Reading a nanobody interface on an ACT domain-containing protein

The surface this nanobody covers is a stretch of helix, with a short loop and some strand residues beside it, mixing greasy side chains with charged ones. It belongs to an ACT domain-containing protein from the TACK group, and the sequence shown may be just one domain. Every structure and binding effect described here is computed, and none has been measured.

Target: MAAIPKLIDILRKFGTLESLIISDAVTADGERINCVEVKMRMKEGVRIEDLLVLLKMNGFNVESFSKRGLKVKIVVTD

Starting nanobody: DVQLVESGGGLVQAGGSLGLSCAASGTISKLNVAGWYRQAPGKQREMVATSSSDGKTSYADSAKGRFTISRDNAKNTVYLQMNSLKPEDTAVYYCNYFLLISGNSSADYWGQGTQVTVSS

Here is the predicted structure of the unmutated complex.
């Protein structure tokens, strides 16, 4: 997936990566897609909304996200 | 509940221009990203251009210098001006709004698509 370096560049602007897990999934239509599960620690004072906007602006689809304190989990597809 | 209606698609000769518009009905959150995507036959849908509600824009490499995204927030409408069209721009073009709704929720809305066909 050629978009991983771009994803990492965006994520690093907002915090520290803890894990990045790439998996394949098959949709109900039989299409294979790549999902990236990101776990990271946000910098203090930054908003998750700004990260999600930047991801969408750069062509990543945000499938889900959650935040507990500074810890964030985001699932994206390309 | 949001509905998106694209218009402006059609048949155009290579080198020509076409303007797309997307009218959104319903409540649009203050923080959002509007965008245009396209899907050619046998290919995955790809981002063409995006515009954030705070005025930033982003373009796919294939669109830079030829396409311009703009918005009219008073009308909840996003536009795509396409110049110097090439046969490889032939696709169904989809409007998209990604809304950040209060708290930790979001919503992603898509239009029905409008066909753009560029003949050589």
């Amino acid at each position: 997936m050629a978009a991983i370096p771009k994803l990492i560049d965006i994520l690093r602007k907002f915090g520290t990566l803890e894990s990045l897990i790439i998996s394949d999934a098959v949709t109900a239509d039989g299409e294979r897609i790549n999902c990236v599960e990101v776990k990271m620690r946000m910098k203090e004072g930054v908003r998750i909304e700004d990260l999600l906007v930047l991801l969408k602006m750069n062509g990543f689809n945000v499938e889900s996200f959650s935040k507990r304190g500074l810890k964030v989990k985001i699932v994206v597809t390309d | 509940d949001v509905q998106l209606v694209e218009s402006g698609g059609g048949l155009v000769q290579a080198g020509g221009s076409l303007g797309l518009s997307c009218a959104a009905s319903g409540t649009i959150s203050k923080l959002n990203v509007a965008g245009w995507y396209r899907q050619a036959p046998g290919k995955q849908r790809e981002m063409v251009a995006t515009s954030s509600s705070d005025g930033k824009t982003s373009y796919a490499d294939s669109a830079k210098g030829r396409f311009t995204i703009s918005r009219d927030n008073a009308k909840n409408t996003v536009y795509l001006q396409m110049n110097s069209l090439k046969p490889e721009d032939t696709a169904v073009y989809y409007c998209n709004y990604f809304l950040l709704i209060s708290g930790n929720s979001s919503a992603d809305y898509w239009g029905q698509g409008t066909q753009v066909t560029v003949s050589s």

Residues are numbered sequentially along each chain, without an antibody numbering scheme. The target's helix presents E49, L52, V53, K56, M57 and N58, the loop adds G59, and strands supply E31, R32, N61, V62 and F65. At the outset, the binder's CDR1 lies against the helix, CDR2 gathers around target M57, and CDR3 covers target E49, L52, K56 and V62. Binder Y37, N96 and D108 make polar contacts with target K56.

Every substitution is in the binder. Each mutant is made from, and compared with, the working design, meaning the best so far, which initially is the starting nanobody.

1. What does S105→R do in CDR3? Predicted binding is greatly reduced. The serine only grazes target F65, and with a long, positively charged arginine in its place, the mutant has no reliably modelled position on the target. So faint an original contact does not explain so large a loss.

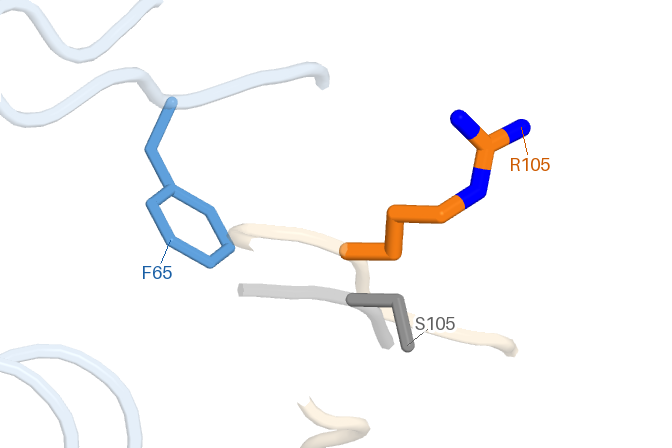
S105→R near target F65, with the old side chain gray, the new one orange and target residues blue, as in all the close-ups. The close-ups each come from a single predicted structure, whose polar contacts are dashed; the description keeps to bonds found in a majority of the models.

2. How does the binder fare with S51→P + F98→E, in CDR2 and CDR3? The pair is expected to hurt binding badly. Binder S51 just brushes target M57, whereas F98 rests against target L52, K56 and V62, and the mutant's placement is uncertain. Proline may distort the backbone, and glutamate puts a charge against largely hydrocarbon surfaces, but their effects cannot be separated here.

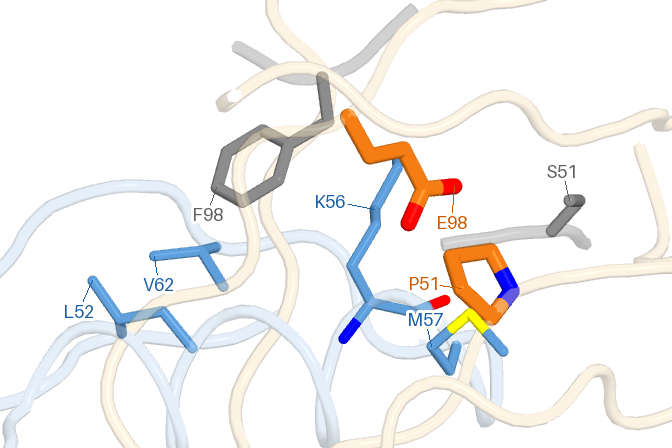
S51→P + F98→E, laid onto the earlier design's pose, with target L52, K56, M57 and V62.

3. What about T50→L + S58→F, both in CDR2? Affinity is expected to fall sharply. Each original residue lies against target M57 and hydrogen-bonds to its backbone, while the mutant yields no dependable complex. Neither new side chain can form such a bond, a plausible cause, though either substitution could be responsible.

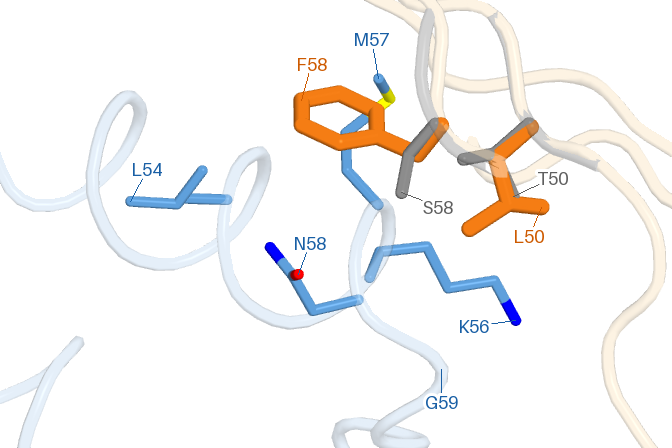
T50→L + S58→F, superimposed on the earlier design's pose, with target L54, K56, M57, N58 and G59.

4. What happens with S51→F alone in CDR2? Predicted binding drops steeply. The serine has only a glancing contact with target M57, and no trustworthy binding arrangement emerges with phenylalanine. The contacts say little about why, although a large ring might disturb the neighbouring binder residues T50 and S52.

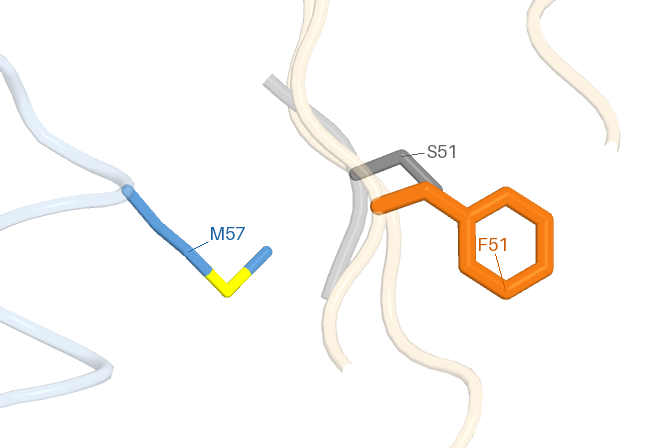
S51→F beside target M57.

5. Suppose the substitution is F98→V, in CDR3? This is expected to reduce affinity greatly. Phenylalanine spans target L52, K56 and V62, and with valine the binder cannot be placed with confidence. Valine is also hydrophobic, so the inference is that this position needs the reach and flat face of a ring.

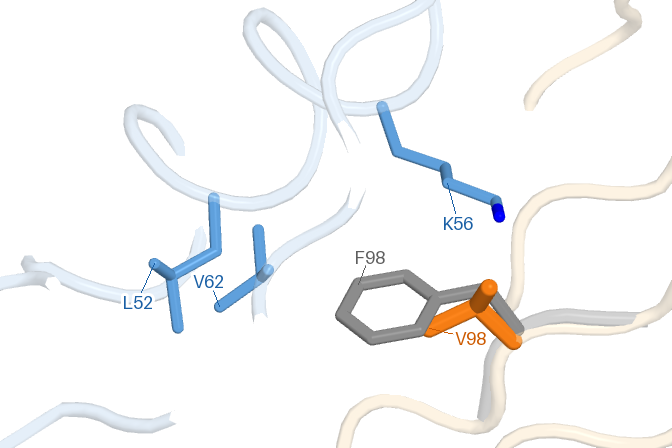
F98→V, laid onto the earlier design's pose, with target L52, K56 and V62.

6. Where does T50→I take the design? Predicted binding is much weaker. Threonine both touches target M57 and hydrogen-bonds to its backbone, and the isoleucine mutant has no convincing docked structure. Both side chains branch at the same carbon, but isoleucine lacks the hydroxyl, which suggests that the hydrogen bond matters.

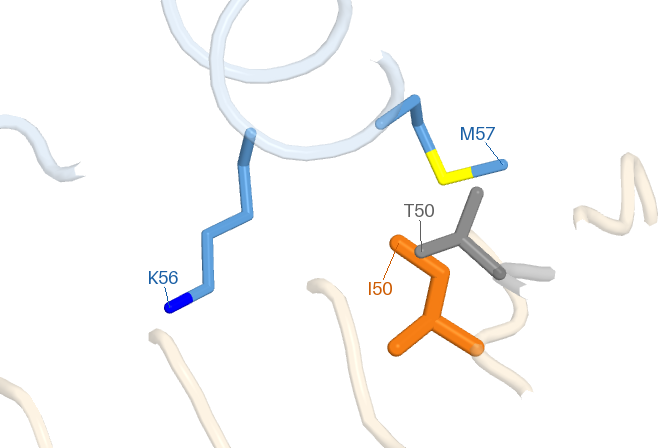
T50→I with target K56 and M57.

7. What is the effect of S58→D in CDR2? It is expected to hurt binding severely. The serine's hydrogen bond goes to the backbone of target M57, and with aspartate the binder's position is unresolved. If the partner is the backbone carbonyl, a negatively charged group with no hydrogen to donate would suit it poorly.

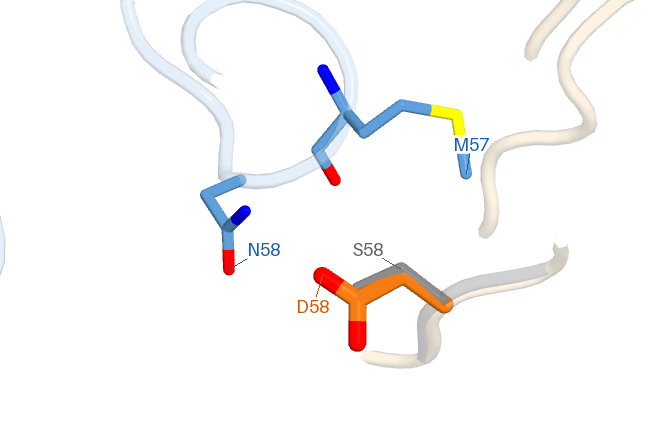
S58→D, placed on the earlier design's pose, with target M57 and N58.

8. How does S52→T play out in CDR2? Predicted binding is reduced by a wide margin. Serine sits against target M57, and the threonine mutant gives no reliable complex. Threonine keeps the hydroxyl and adds only a methyl group, so there may be very little room here. The starting nanobody remains the working design.

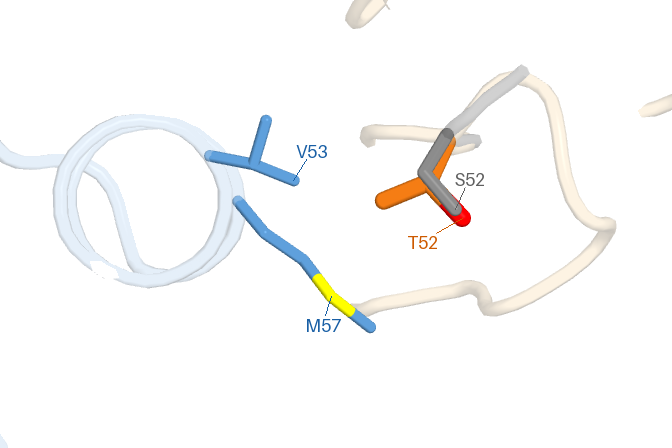
S52→T with target V53 and M57.

9. What follows from L100→I + G103→S, both in CDR3? Predicted binding is improved, and this mutant becomes the working design. Isoleucine keeps leucine's contacts with target E49 and L52 and also reaches V53. Binder position 103, once barely in contact with target E49, now hydrogen-bonds to it through the binder's backbone, while binder F98 loses touch with target L52. A closer fit of the loop to the helix may explain the gain, but neither substitution can claim it alone.

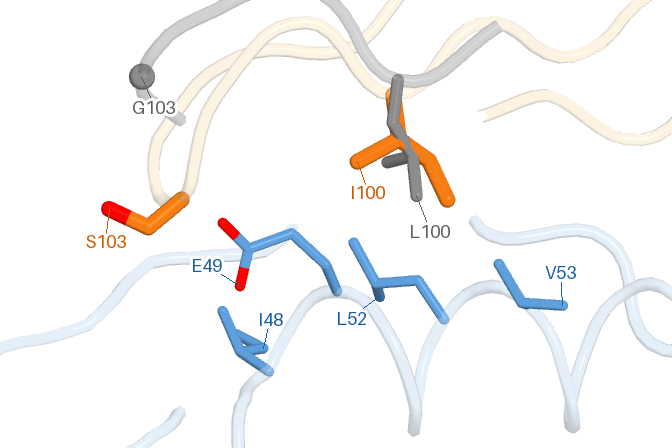
L100→I + G103→S with target I48, E49, L52 and V53.

10. Now what of V33→Y + T50→I, in CDR1 and CDR2? A large loss of affinity is expected. Binder V33 nestles against target V53, K56 and M57, T50 bonds to the M57 backbone, and the mutant cannot be positioned reliably. T50→I was already damaging by itself in the starting nanobody, so this result says little about the tyrosine.

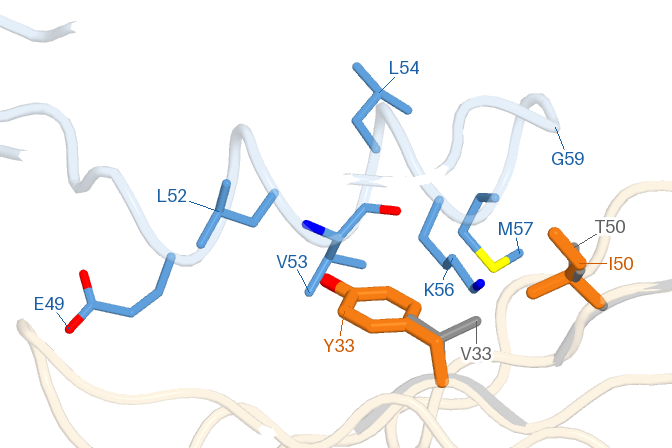
V33→Y + T50→I, laid onto the earlier design's pose, with target E49, L52, V53, L54, K56, M57 and G59.

11. What comes of L31→I + S105→R, in CDR1 and CDR3? The pair is expected to enhance affinity, and both substitutions join the working design. Leucine lies against target E49 and V53, but isoleucine makes no consistent contact, and arginine only skims target F65, as serine does. Binder F98 regains target L52. Meanwhile, binder I100 leaves target V53, S103 loses its bond to target E49, and S106 eases away from target F65. These contacts do not account for the gain. Since S105→R alone was predicted to be very harmful in the starting nanobody, its effect seems to depend on the surrounding sequence.

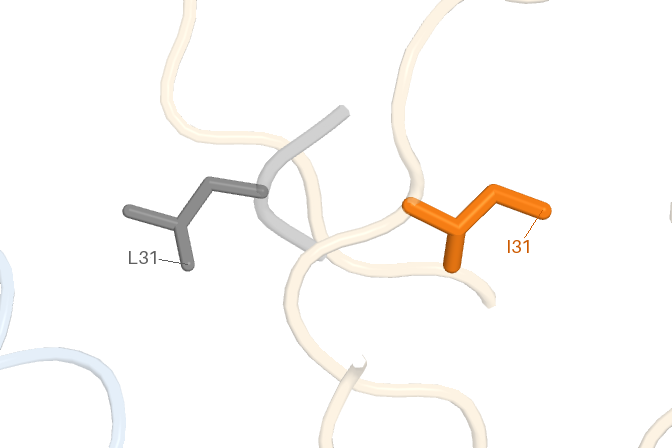
L31→I, with the old binder laid onto the new pose and no target residue near enough to be drawn.

12. How does T50→Y + S103→G compare, in CDR2 and CDR3? Predicted binding is reduced, so the working design stands. Tyrosine leans on target K56, giving up threonine's packing and hydrogen bond at target M57. Serine 103 of the binder grazes target F65, and the restored glycine grazes I48 and E49 as well. Binder I31 now meets target E49, and binder Y37 switches its hydrogen bond from target K56 to N61. Losing the M57 bond fits the other results at position 50, though the glycine may contribute.

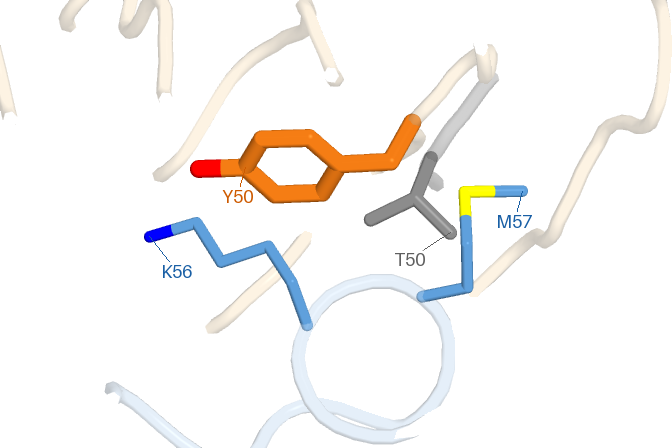
T50→Y with target K56 and M57.

13. What should we expect of S51→G + F98→V, in CDR2 and CDR3? Predicted binding suffers heavily. Serine's light touch on target M57 and phenylalanine's contacts with target L52, K56 and V62 give way to an uncertain placement. The missing ring could be reason enough, as mutant 5 suggests, so glycine's own effect is unknown.

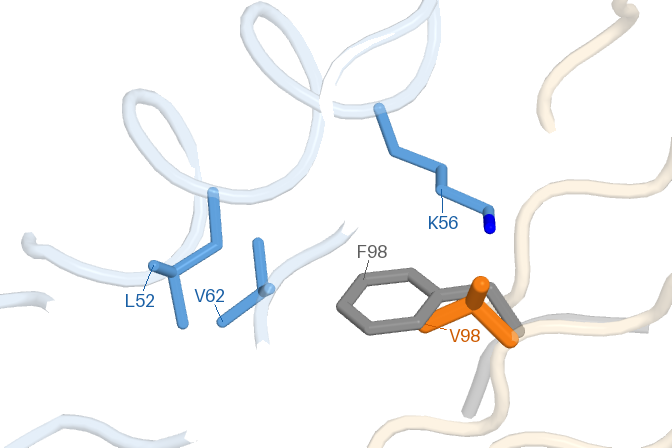
F98→V, superimposed on the earlier design's pose, with target L52, K56 and V62.

14. And F98→Y + S106→T, both in CDR3? Predicted binding is essentially unchanged, and neither substitution is carried forward. Tyrosine stays against target K56 but loses L52 and V62. Threonine settles onto target F65, where serine only brushes V62 and F65. The gain and loss may offset each other, and an aromatic ring at binder position 98 seems better tolerated than valine or glutamate.

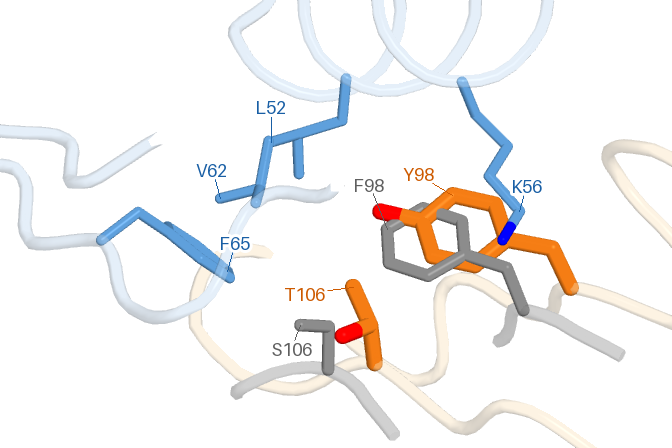
F98→Y + S106→T with target L52, K56, V62 and F65.

15. What does V33→Y do by itself in CDR1? It is expected to reduce affinity drastically. Valine fits among target V53, K56 and M57, and with tyrosine no credible complex is found. This time the substitution is isolated, and the likely explanation is a ring too large for a space so close to the helix.

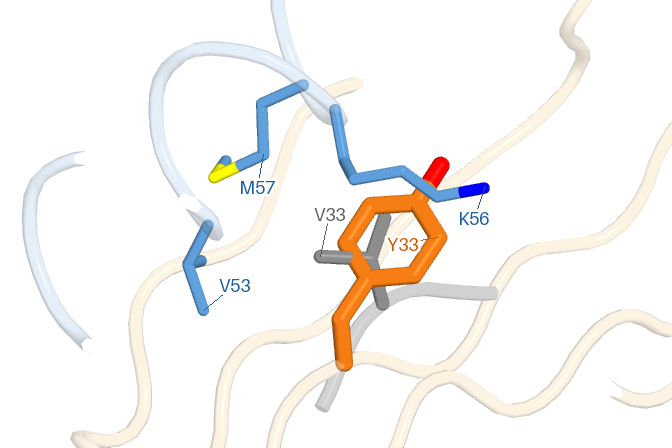
V33→Y with target V53, K56 and M57.

16. How does S52→T behave in the present working design? Predicted binding is again greatly reduced. Here threonine does rest against target M57, just as serine does, so the contacts do not explain the loss. Still, the same result in two backgrounds suggests that the extra methyl group is poorly accommodated.

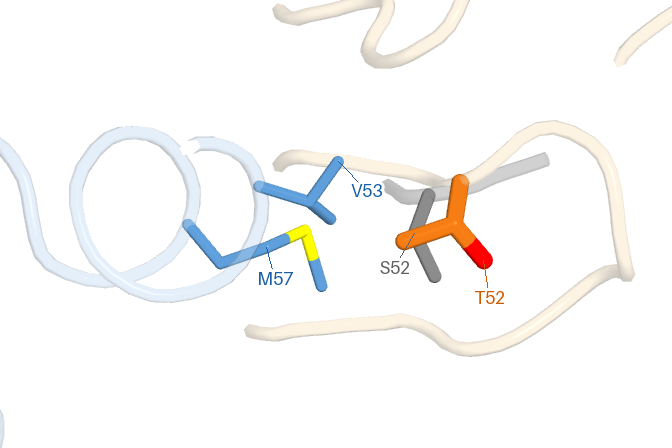
S52→T alongside target V53 and M57.

17. What does S58→N bring to CDR2? It is expected to help binding, and it enters the working design. Asparagine keeps the hydrogen bond to the backbone of target M57 and adds one to the target's own N58. Serine's packing against target M57 goes, as does the bond from binder Y37 to target K56. Unlike aspartate or phenylalanine, a neutral amide can both donate and accept hydrogen bonds, which probably suits this end of the helix.

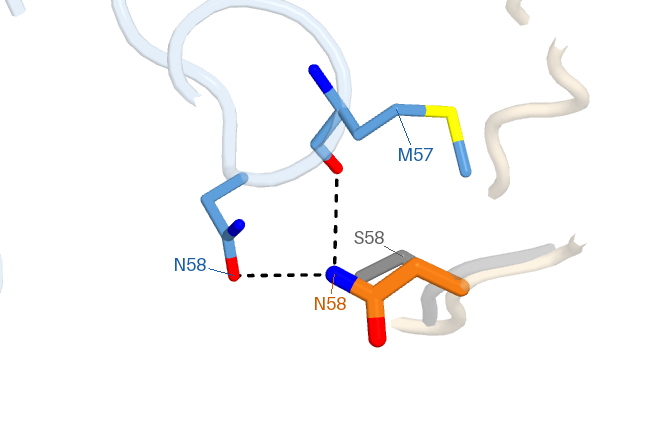
S58→N with target M57 and N58.

Mutant 17 is the best design overall, carrying L31→I + S58→N + L100→I + G103→S + S105→R. Its predicted binding is greatly improved over the start, and its interface is modelled with confidence.

Final nanobody: DVQLVESGGGLVQAGGSLGLSCAASGTISKINVAGWYRQAPGKQREMVATSSSDGKTNYADSAKGRFTISRDNAKNTVYLQMNSLKPEDTAVYYCNYFLIISSNRSADYWGQGTQVTVSS

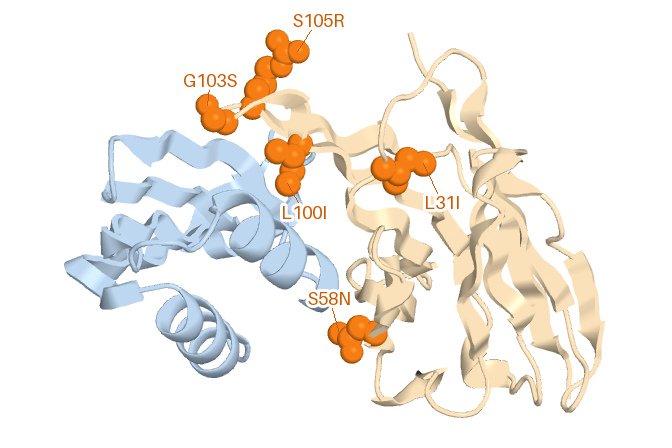
The whole final complex, with the target pale blue, the binder pale orange and the side chains that differ from the start as orange spheres.

What does this target want from a binder? The predictions favor an interface centred on its K56 and M57. Around M57, they favor small or neutral polar binder residues: threonine at 50 and asparagine at 58 to bond with the backbone, and serine at 52 for close packing. Along the helix, they favor a compact valine at binder position 33, an aromatic ring at 98 over target L52, K56 and V62, and an aliphatic side chain at 100 against target E49 and L52.

In the final model, binder N96 hydrogen-bonds to target K56 and binder D108 forms a salt bridge with it. From the framework, M47 rests on target G59 and Q44 bonds to the backbone of target R32. These four binder positions were never varied, so their importance is untested.

The predictions argue against bulk at binder positions 33 and 51, even one extra methyl at 52, replacing threonine 50 with a larger residue, a negative charge at 58, and removing the ring at 98. The substitutions at 31, 100, 103 and 105 are favored only in the combinations in which they arrived.